# Designing a nanobody against an Alkalispirochaeta type III secretion domain protein

The target was the Inner membrane component of T3SS domain-containing protein from Alkalispirochaeta, possibly a single domain of it.

Target sequence: MDPSWKVCPVCIAPVVGWLVWQKNGIPRQVFTLHEGRSVIGCGADCEVRLRGEGVARQHAQIVFSGSTARITKLSESAALTVNFEETASAPLIDGDLLKIGEEDFKFKCL

Starting nanobody, numbered sequentially rather than by an antibody scheme: QVQLVETGGGLVQPGGSLRLSCTASGFTFSKRVLTWYRQAPGKQRELVAVIFLKASDPNYTDSVRGRFTISRDNTKNMVYLQMNSLKPEDTAVYYCNVVNNDSWGQGTQVTVSS

This is the structural model for those sequences.
């Protein structure tokens, strides 16, 4: 049993996806995504806390609804690219490539 | 308590093969993402391979892609790393882990030397 799950009541939602952080095409770290809303940013209250150039405090959110997921910017100045296209919001499917600020990720889901 | 036990390391010549095994307990194995990391002398631990719940969708660091294969056996709570065409730069202590766990096993030493 993972003790960190028992001490984090806001993390009781089921894990339904992951972000694979990549640097120069090399996977460096994997972040968990939970059902419902996961806020991504450098702020201490973000569910996915990133440290990188150009990451806003509340940069983006990923919302899972049933079997679908959508990423949306939370700041007008926040940079977000999905599959090499800059966007404010996009649906996500397994394997999609994201740029959040200056950091690269691969989206994975069930 | 998460427990991770790595085995299968050893001394091998360049071009050789090894298969690492990891027994994992203390969590629901089939619902977690498994990883292999390695740490060479004087370097930081680095991610080598990731296997998601669908075993057909692994991810690898560039330097091992095409040579290493991660796999899992959910009935035995085992994760494996098949290492082929080994090179001296693959020399490291290898560790398995589960995503979102900050504890490590003792690892297994892989040494590739002529």

All structures and binding effects described here were computed, not measured.

## Trial 1: F27E

The replacement F27E, in the nanobody's CDR1, was predicted to be deleterious. It exchanged an aromatic ring for a negative charge, but neither version could be placed reliably on the target, so contacts could not explain the result.

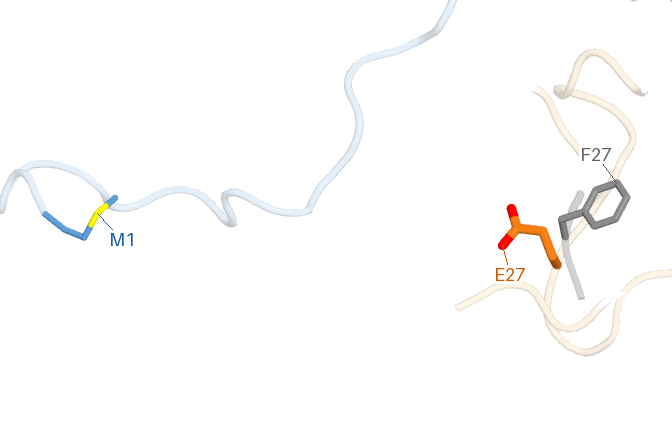
F27E near target M1, with the old side chain gray, the new one orange and target residues blue. In every panel, a dashed line is a polar contact in that particular model; only those that persist from model to model count as bonds in the text.

## Trial 2: V50W

Predicted binding was reduced by V50W, which put a bulky ring system into CDR2. The binding geometry remained uncertain, leaving no dependable contacts to interpret.

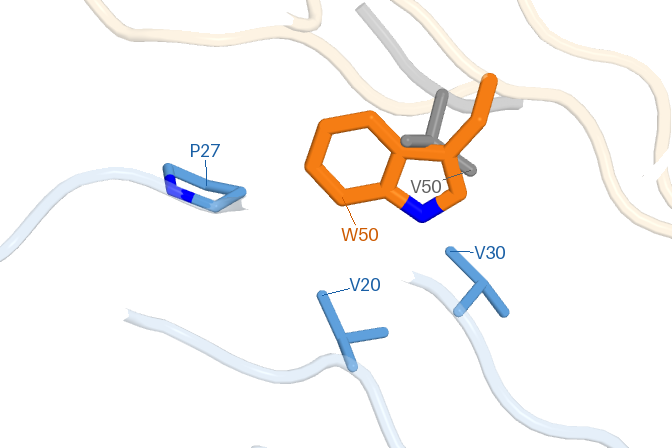
V50W with target V20, P27 and V30.

## Trial 3: F52Y

F52Y, also in CDR2, was predicted to diminish binding. Tyrosine added only a hydroxyl, but without a trustworthy model of either complex, the cause was unclear. The starting sequence remained the best design so far.

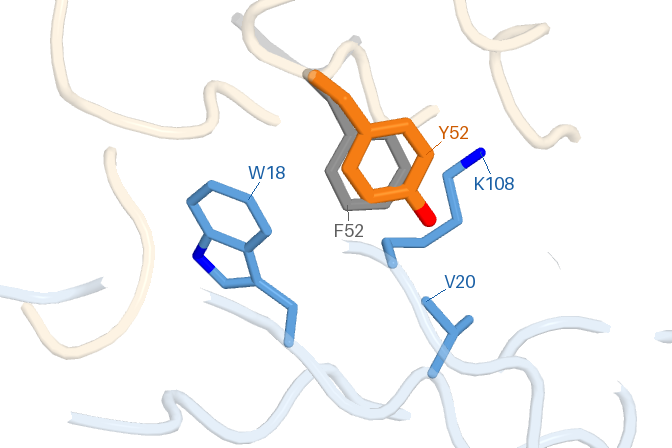
F52Y with target W18, V20 and K108.

## Trial 4: N59D

N59D, in CDR2, was predicted to be beneficial and was carried forward. The previously unsettled nanobody now had a well-defined position, with D59 resting against target P27 and forming a salt bridge to target K106. Aspartate resembles asparagine in size and shape, so the added negative charge probably supplied the anchor.

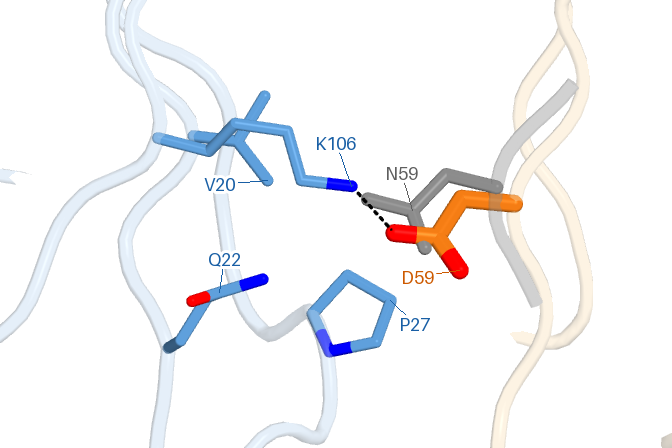
N59D with target V20, Q22, P27 and K106.

## Trial 5: F52Q

Predicted binding was greatly reduced by F52Q. The binder's F52 had lain against target W18, V20 and K108, whereas the glutamine variant had no reliable placement. A flexible, polar side chain was probably a poor substitute for a flat ring on this largely nonpolar patch, which can include the hydrocarbon stem of the lysine.

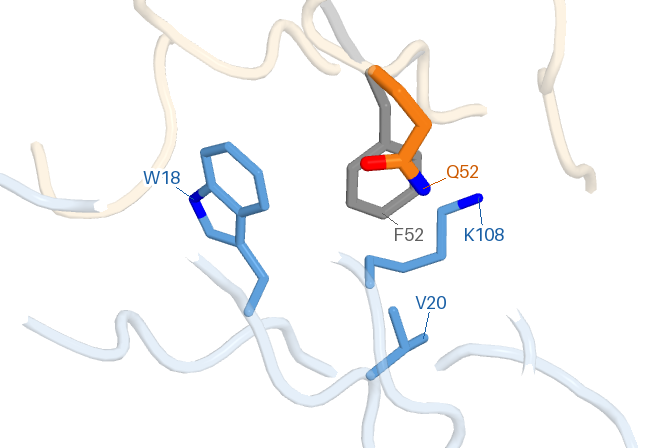
F52Q laid onto the earlier design's pose, with target W18, V20 and K108.

## Trial 6: D57G

The CDR2 replacement D57G was predicted to be deleterious. The binder's D57 had formed a salt bridge with target K108 while sitting near the like charge of target D94. Glycine removed both interactions and made a backbone hydrogen bond to K108, and binder S56 gained a hydrogen bond to D94. These gains apparently did not repay the lost salt bridge, although glycine may also have loosened the loop.

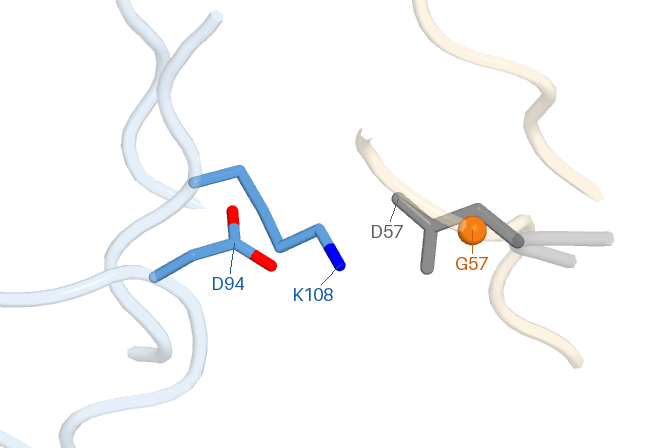
D57G with target D94 and K108.

## Trial 7: L53F

L53F, in CDR2, was predicted to diminish binding. Leucine had touched both W18 and L110 of the target, but phenylalanine reached only L110. The larger ring may have been unable to fit beside the tryptophan, showing that extra hydrophobic bulk need not improve packing.

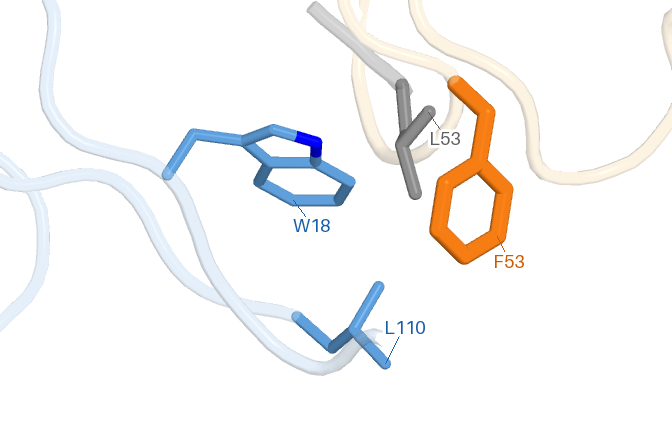
L53F with target W18 and L110.

## Trial 8: V33S

V33S, in CDR1, was predicted to be strongly deleterious. Valine had leaned against target W18, and with serine the complex could no longer be modelled with confidence. Either the smaller size or the polar hydroxyl could have been responsible, and this trial alone could not separate them.

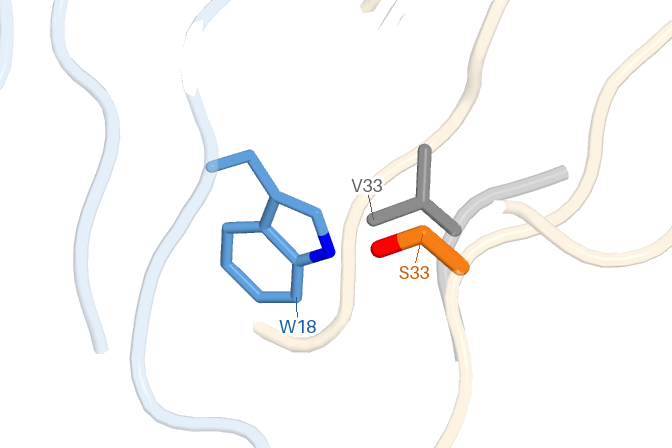
V33S with target W18.

## Trial 9: D59H

Predicted binding was sharply reduced by D59H. Aspartate had contacted target P27 and paired with target K106, while histidine left the nanobody's position uncertain. Its larger, usually neutral ring could not form that salt bridge and may also have fitted poorly.

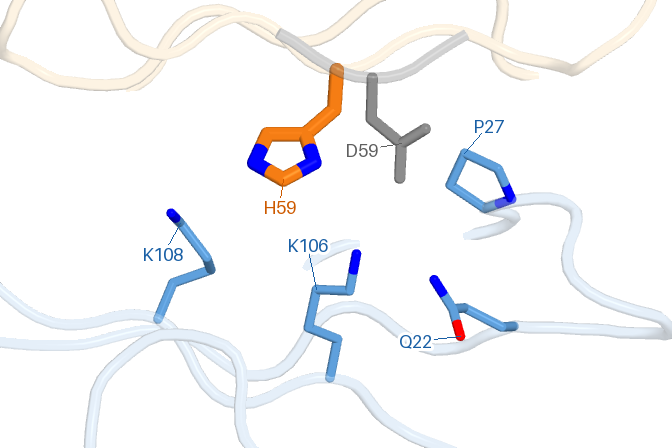
D59H with target Q22, P27, K106 and K108.

## Trial 10: V33A

V33A was predicted to boost binding greatly, and it joined N59D in the best design so far. Alanine kept the contact with target W18, and binder V50 gained one with target V30. Trimming the side chain may have let the surfaces settle closer together. Since serine is nearly as small as alanine, its earlier loss probably reflected the cost of burying a hydroxyl beside W18.

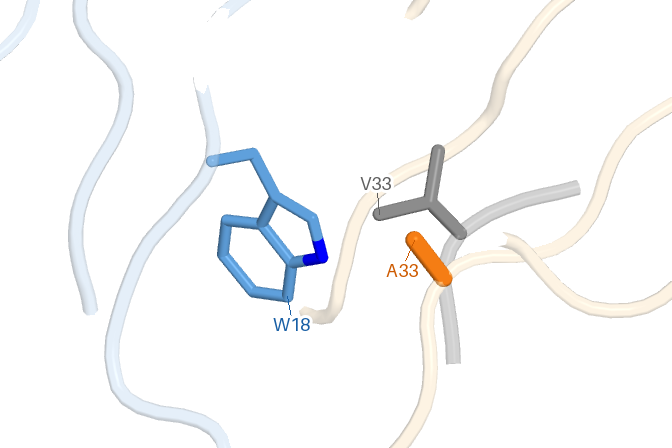
V33A with target W18.

## Trial 11: A55D

A55D, in CDR2, was predicted to be roughly neutral and was not kept. Neither alanine nor aspartate made a persistent contact with the target, so the new charge presumably had no partner to attract or repel.

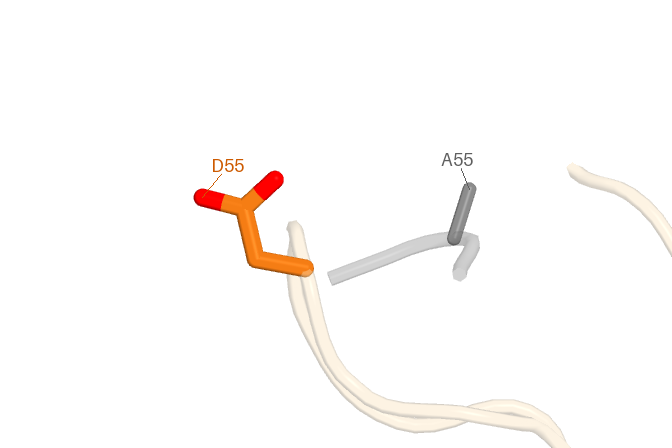
A55D with the old binder laid onto the new pose and no target residue close enough to be drawn.

## Trial 12: V50M

V50M was predicted to diminish binding severely. The binder's V50 had sat against target V30, but methionine left no dependable binding geometry. Together with the earlier tryptophan result, this suggested limited room at position 50, suited to a compact hydrophobic residue.

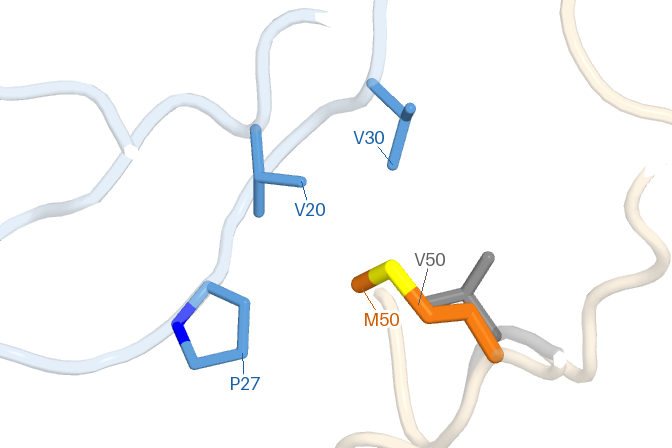
V50M with target V20, P27 and V30.

## Trial 13: F52Q

Tried again with A33 present, F52Q was predicted to be strongly deleterious. Phenylalanine had still covered target W18, V20 and K108, and glutamine again left the complex poorly defined. The improvement at position 33 evidently could not compensate for losing the ring.

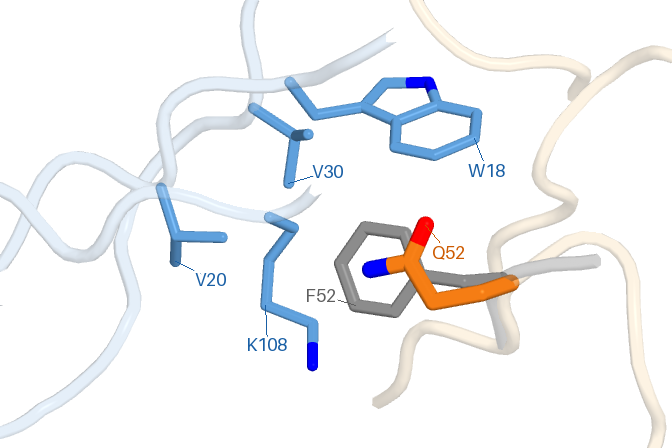
F52Q laid onto the earlier design's pose, with target W18, V20, V30 and K108.

## Trial 14: D59N

Predicted binding was greatly reduced by the reversion D59N. Asparagine only grazed target V20 and K106, losing both the salt bridge and the contact with target P27. This mirrored trial 4 and again pointed to the value of a negative charge facing K106.

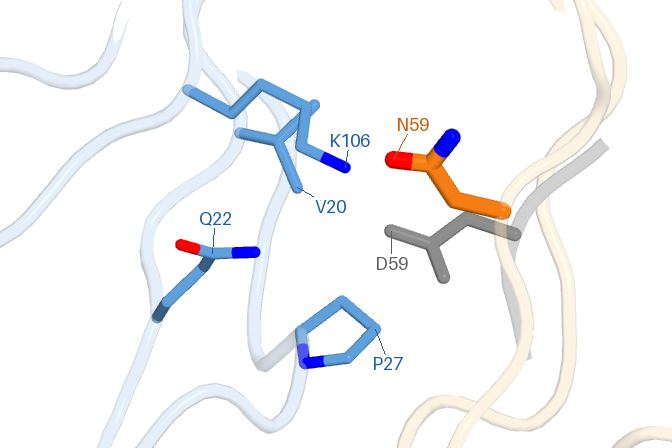
D59N with target V20, Q22, P27 and K106.

## Trial 15: L53P

Predicted binding was improved by L53P, which was carried forward with N59D/V33A. Proline preserved leucine's contacts with target W18 and L110. Elsewhere on the binder, R32 now met target V15, K54 formed a hydrogen bond to the backbone of target L110, and V99 reached target W18. Proline restricts backbone rotation, so it may have held CDR2 in a shape that seated the whole binding surface better.

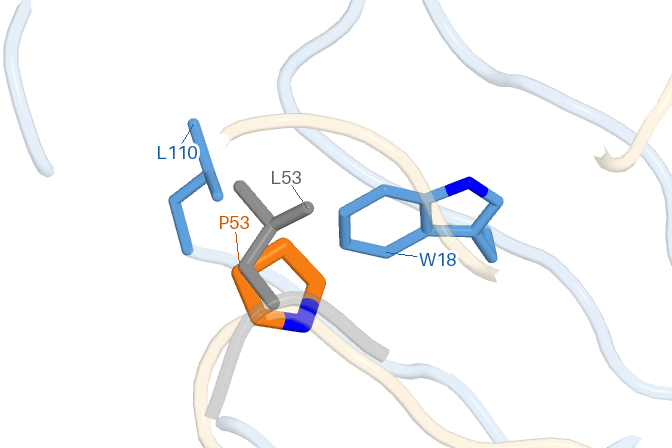
L53P with target W18 and L110.

## Trial 16: V99I

The CDR3 replacement V99I was predicted to be highly deleterious. Valine had nestled against target W18, V30 and T32, whereas isoleucine retained V30 and T32 but lost W18. The site was probably snug enough that a single extra carbon disturbed the fit.

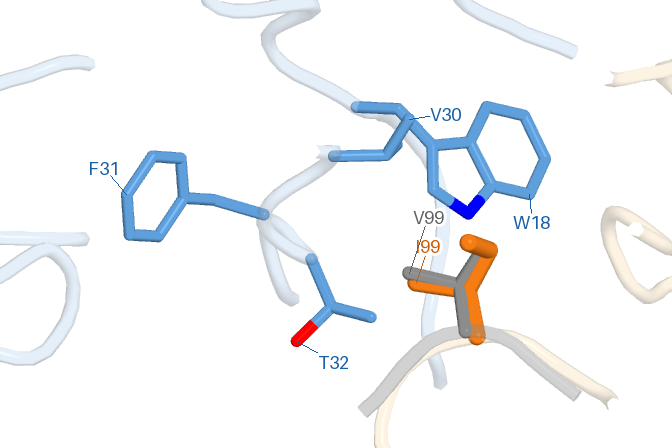
V99I with target W18, V30, F31 and T32.

## Trial 17: N100S

With N100S, in CDR3, predicted binding was essentially unchanged, and asparagine was retained. Serine still touched target T32 but lacked asparagine's hydrogen bond to it. That bond seemingly contributed little, as can happen when water is an equally good partner.

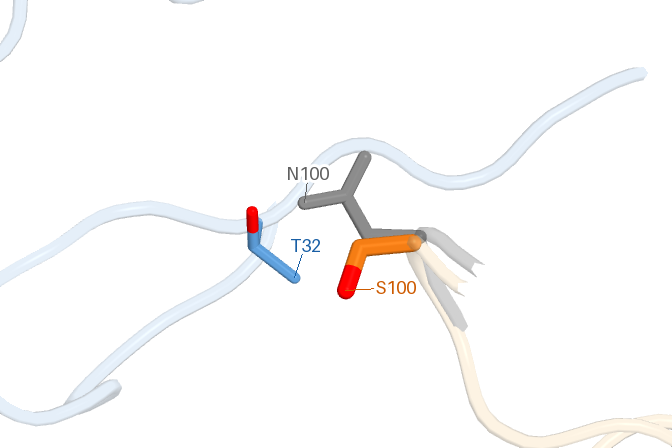
N100S with target T32.

## Trial 18: F52H

F52H was predicted to diminish binding greatly. Histidine kept phenylalanine's contacts with target W18 and K108 but lost target V20, and binder K54 lost its hydrogen bond to the target's L110 backbone. Binder D57 gained a salt bridge to target K106 and moved away from target D94, yet this did not rescue the variant. Aromaticity alone thus seemed insufficient, with the patch probably favoring a fully nonpolar ring.

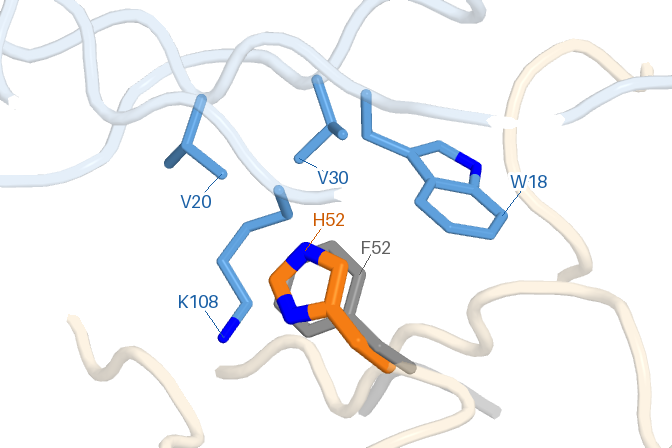
F52H with target W18, V20, V30 and K108.

## Trial 19: D59N

Repeated with P53 present, D59N was predicted to be about neutral, and D59 was retained. Asparagine lost the salt bridge and only brushed target V20, Q22, P27 and K106. Unlike in trial 14, however, binder D57 gained a salt bridge to K106. The proline-containing loop may have allowed this neighbor to take over, illustrating how one replacement's effect can depend on the rest of the design.

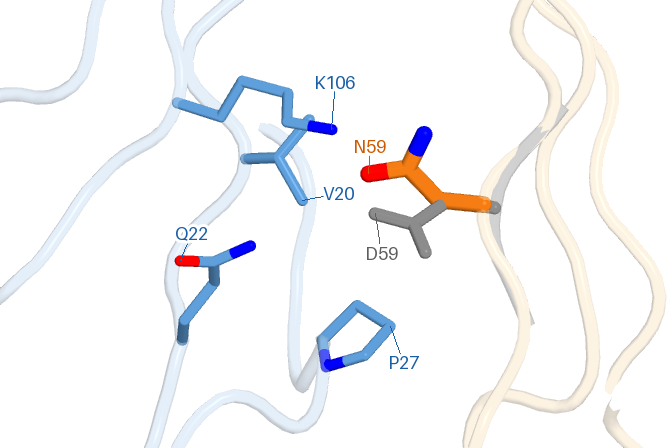
D59N with target V20, Q22, P27 and K106.

## The final design

The best design overall carried V33A/L53P/N59D. Its predicted binding was greatly improved over the start, and its interface was modelled with confidence.

Final sequence: QVQLVETGGGLVQPGGSLRLSCTASGFTFSKRALTWYRQAPGKQRELVAVIFPKASDPDYTDSVRGRFTISRDNTKNMVYLQMNSLKPEDTAVYYCNVVNNDSWGQGTQVTVSS

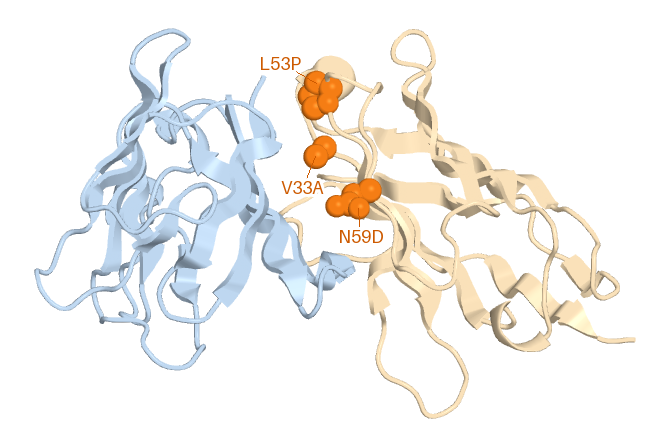
The final complex, with the target pale blue, the binder pale orange and side chains that differ from the start as orange spheres.

## What this target wants from a binder

The predictions favored a close, nonpolar fit over the target's strand residues W18, V20 and V30. Target W18 was central, contacted by binder A33, F52, P53 and V99, while binder V50 met V30. The preferred side chains were phenylalanine at 52, a tiny nonpolar residue at 33, compact valines at 50 and 99, and proline at 53 beside target L110. Greater bulk at 50, 53 or 99 and added polarity at 33 or 52 were disfavored.

Next to this patch, the predictions favored acidic partners for the target's lysines, with binder D57 facing K108 and D59 facing K106. Removing the charge at 57 was costly despite the nearby target D94. Removing it at 59 was tolerated only when P53 was present and D57 reached K106.

Binder positions 55 and 100 accepted the replacements tried, and the contacts made by R32, K54 and framework residues L47 and D62 were not tested directly. Above all, the predictions favored keeping both lysines paired while neither crowding the surface around target W18 nor placing polar groups against it.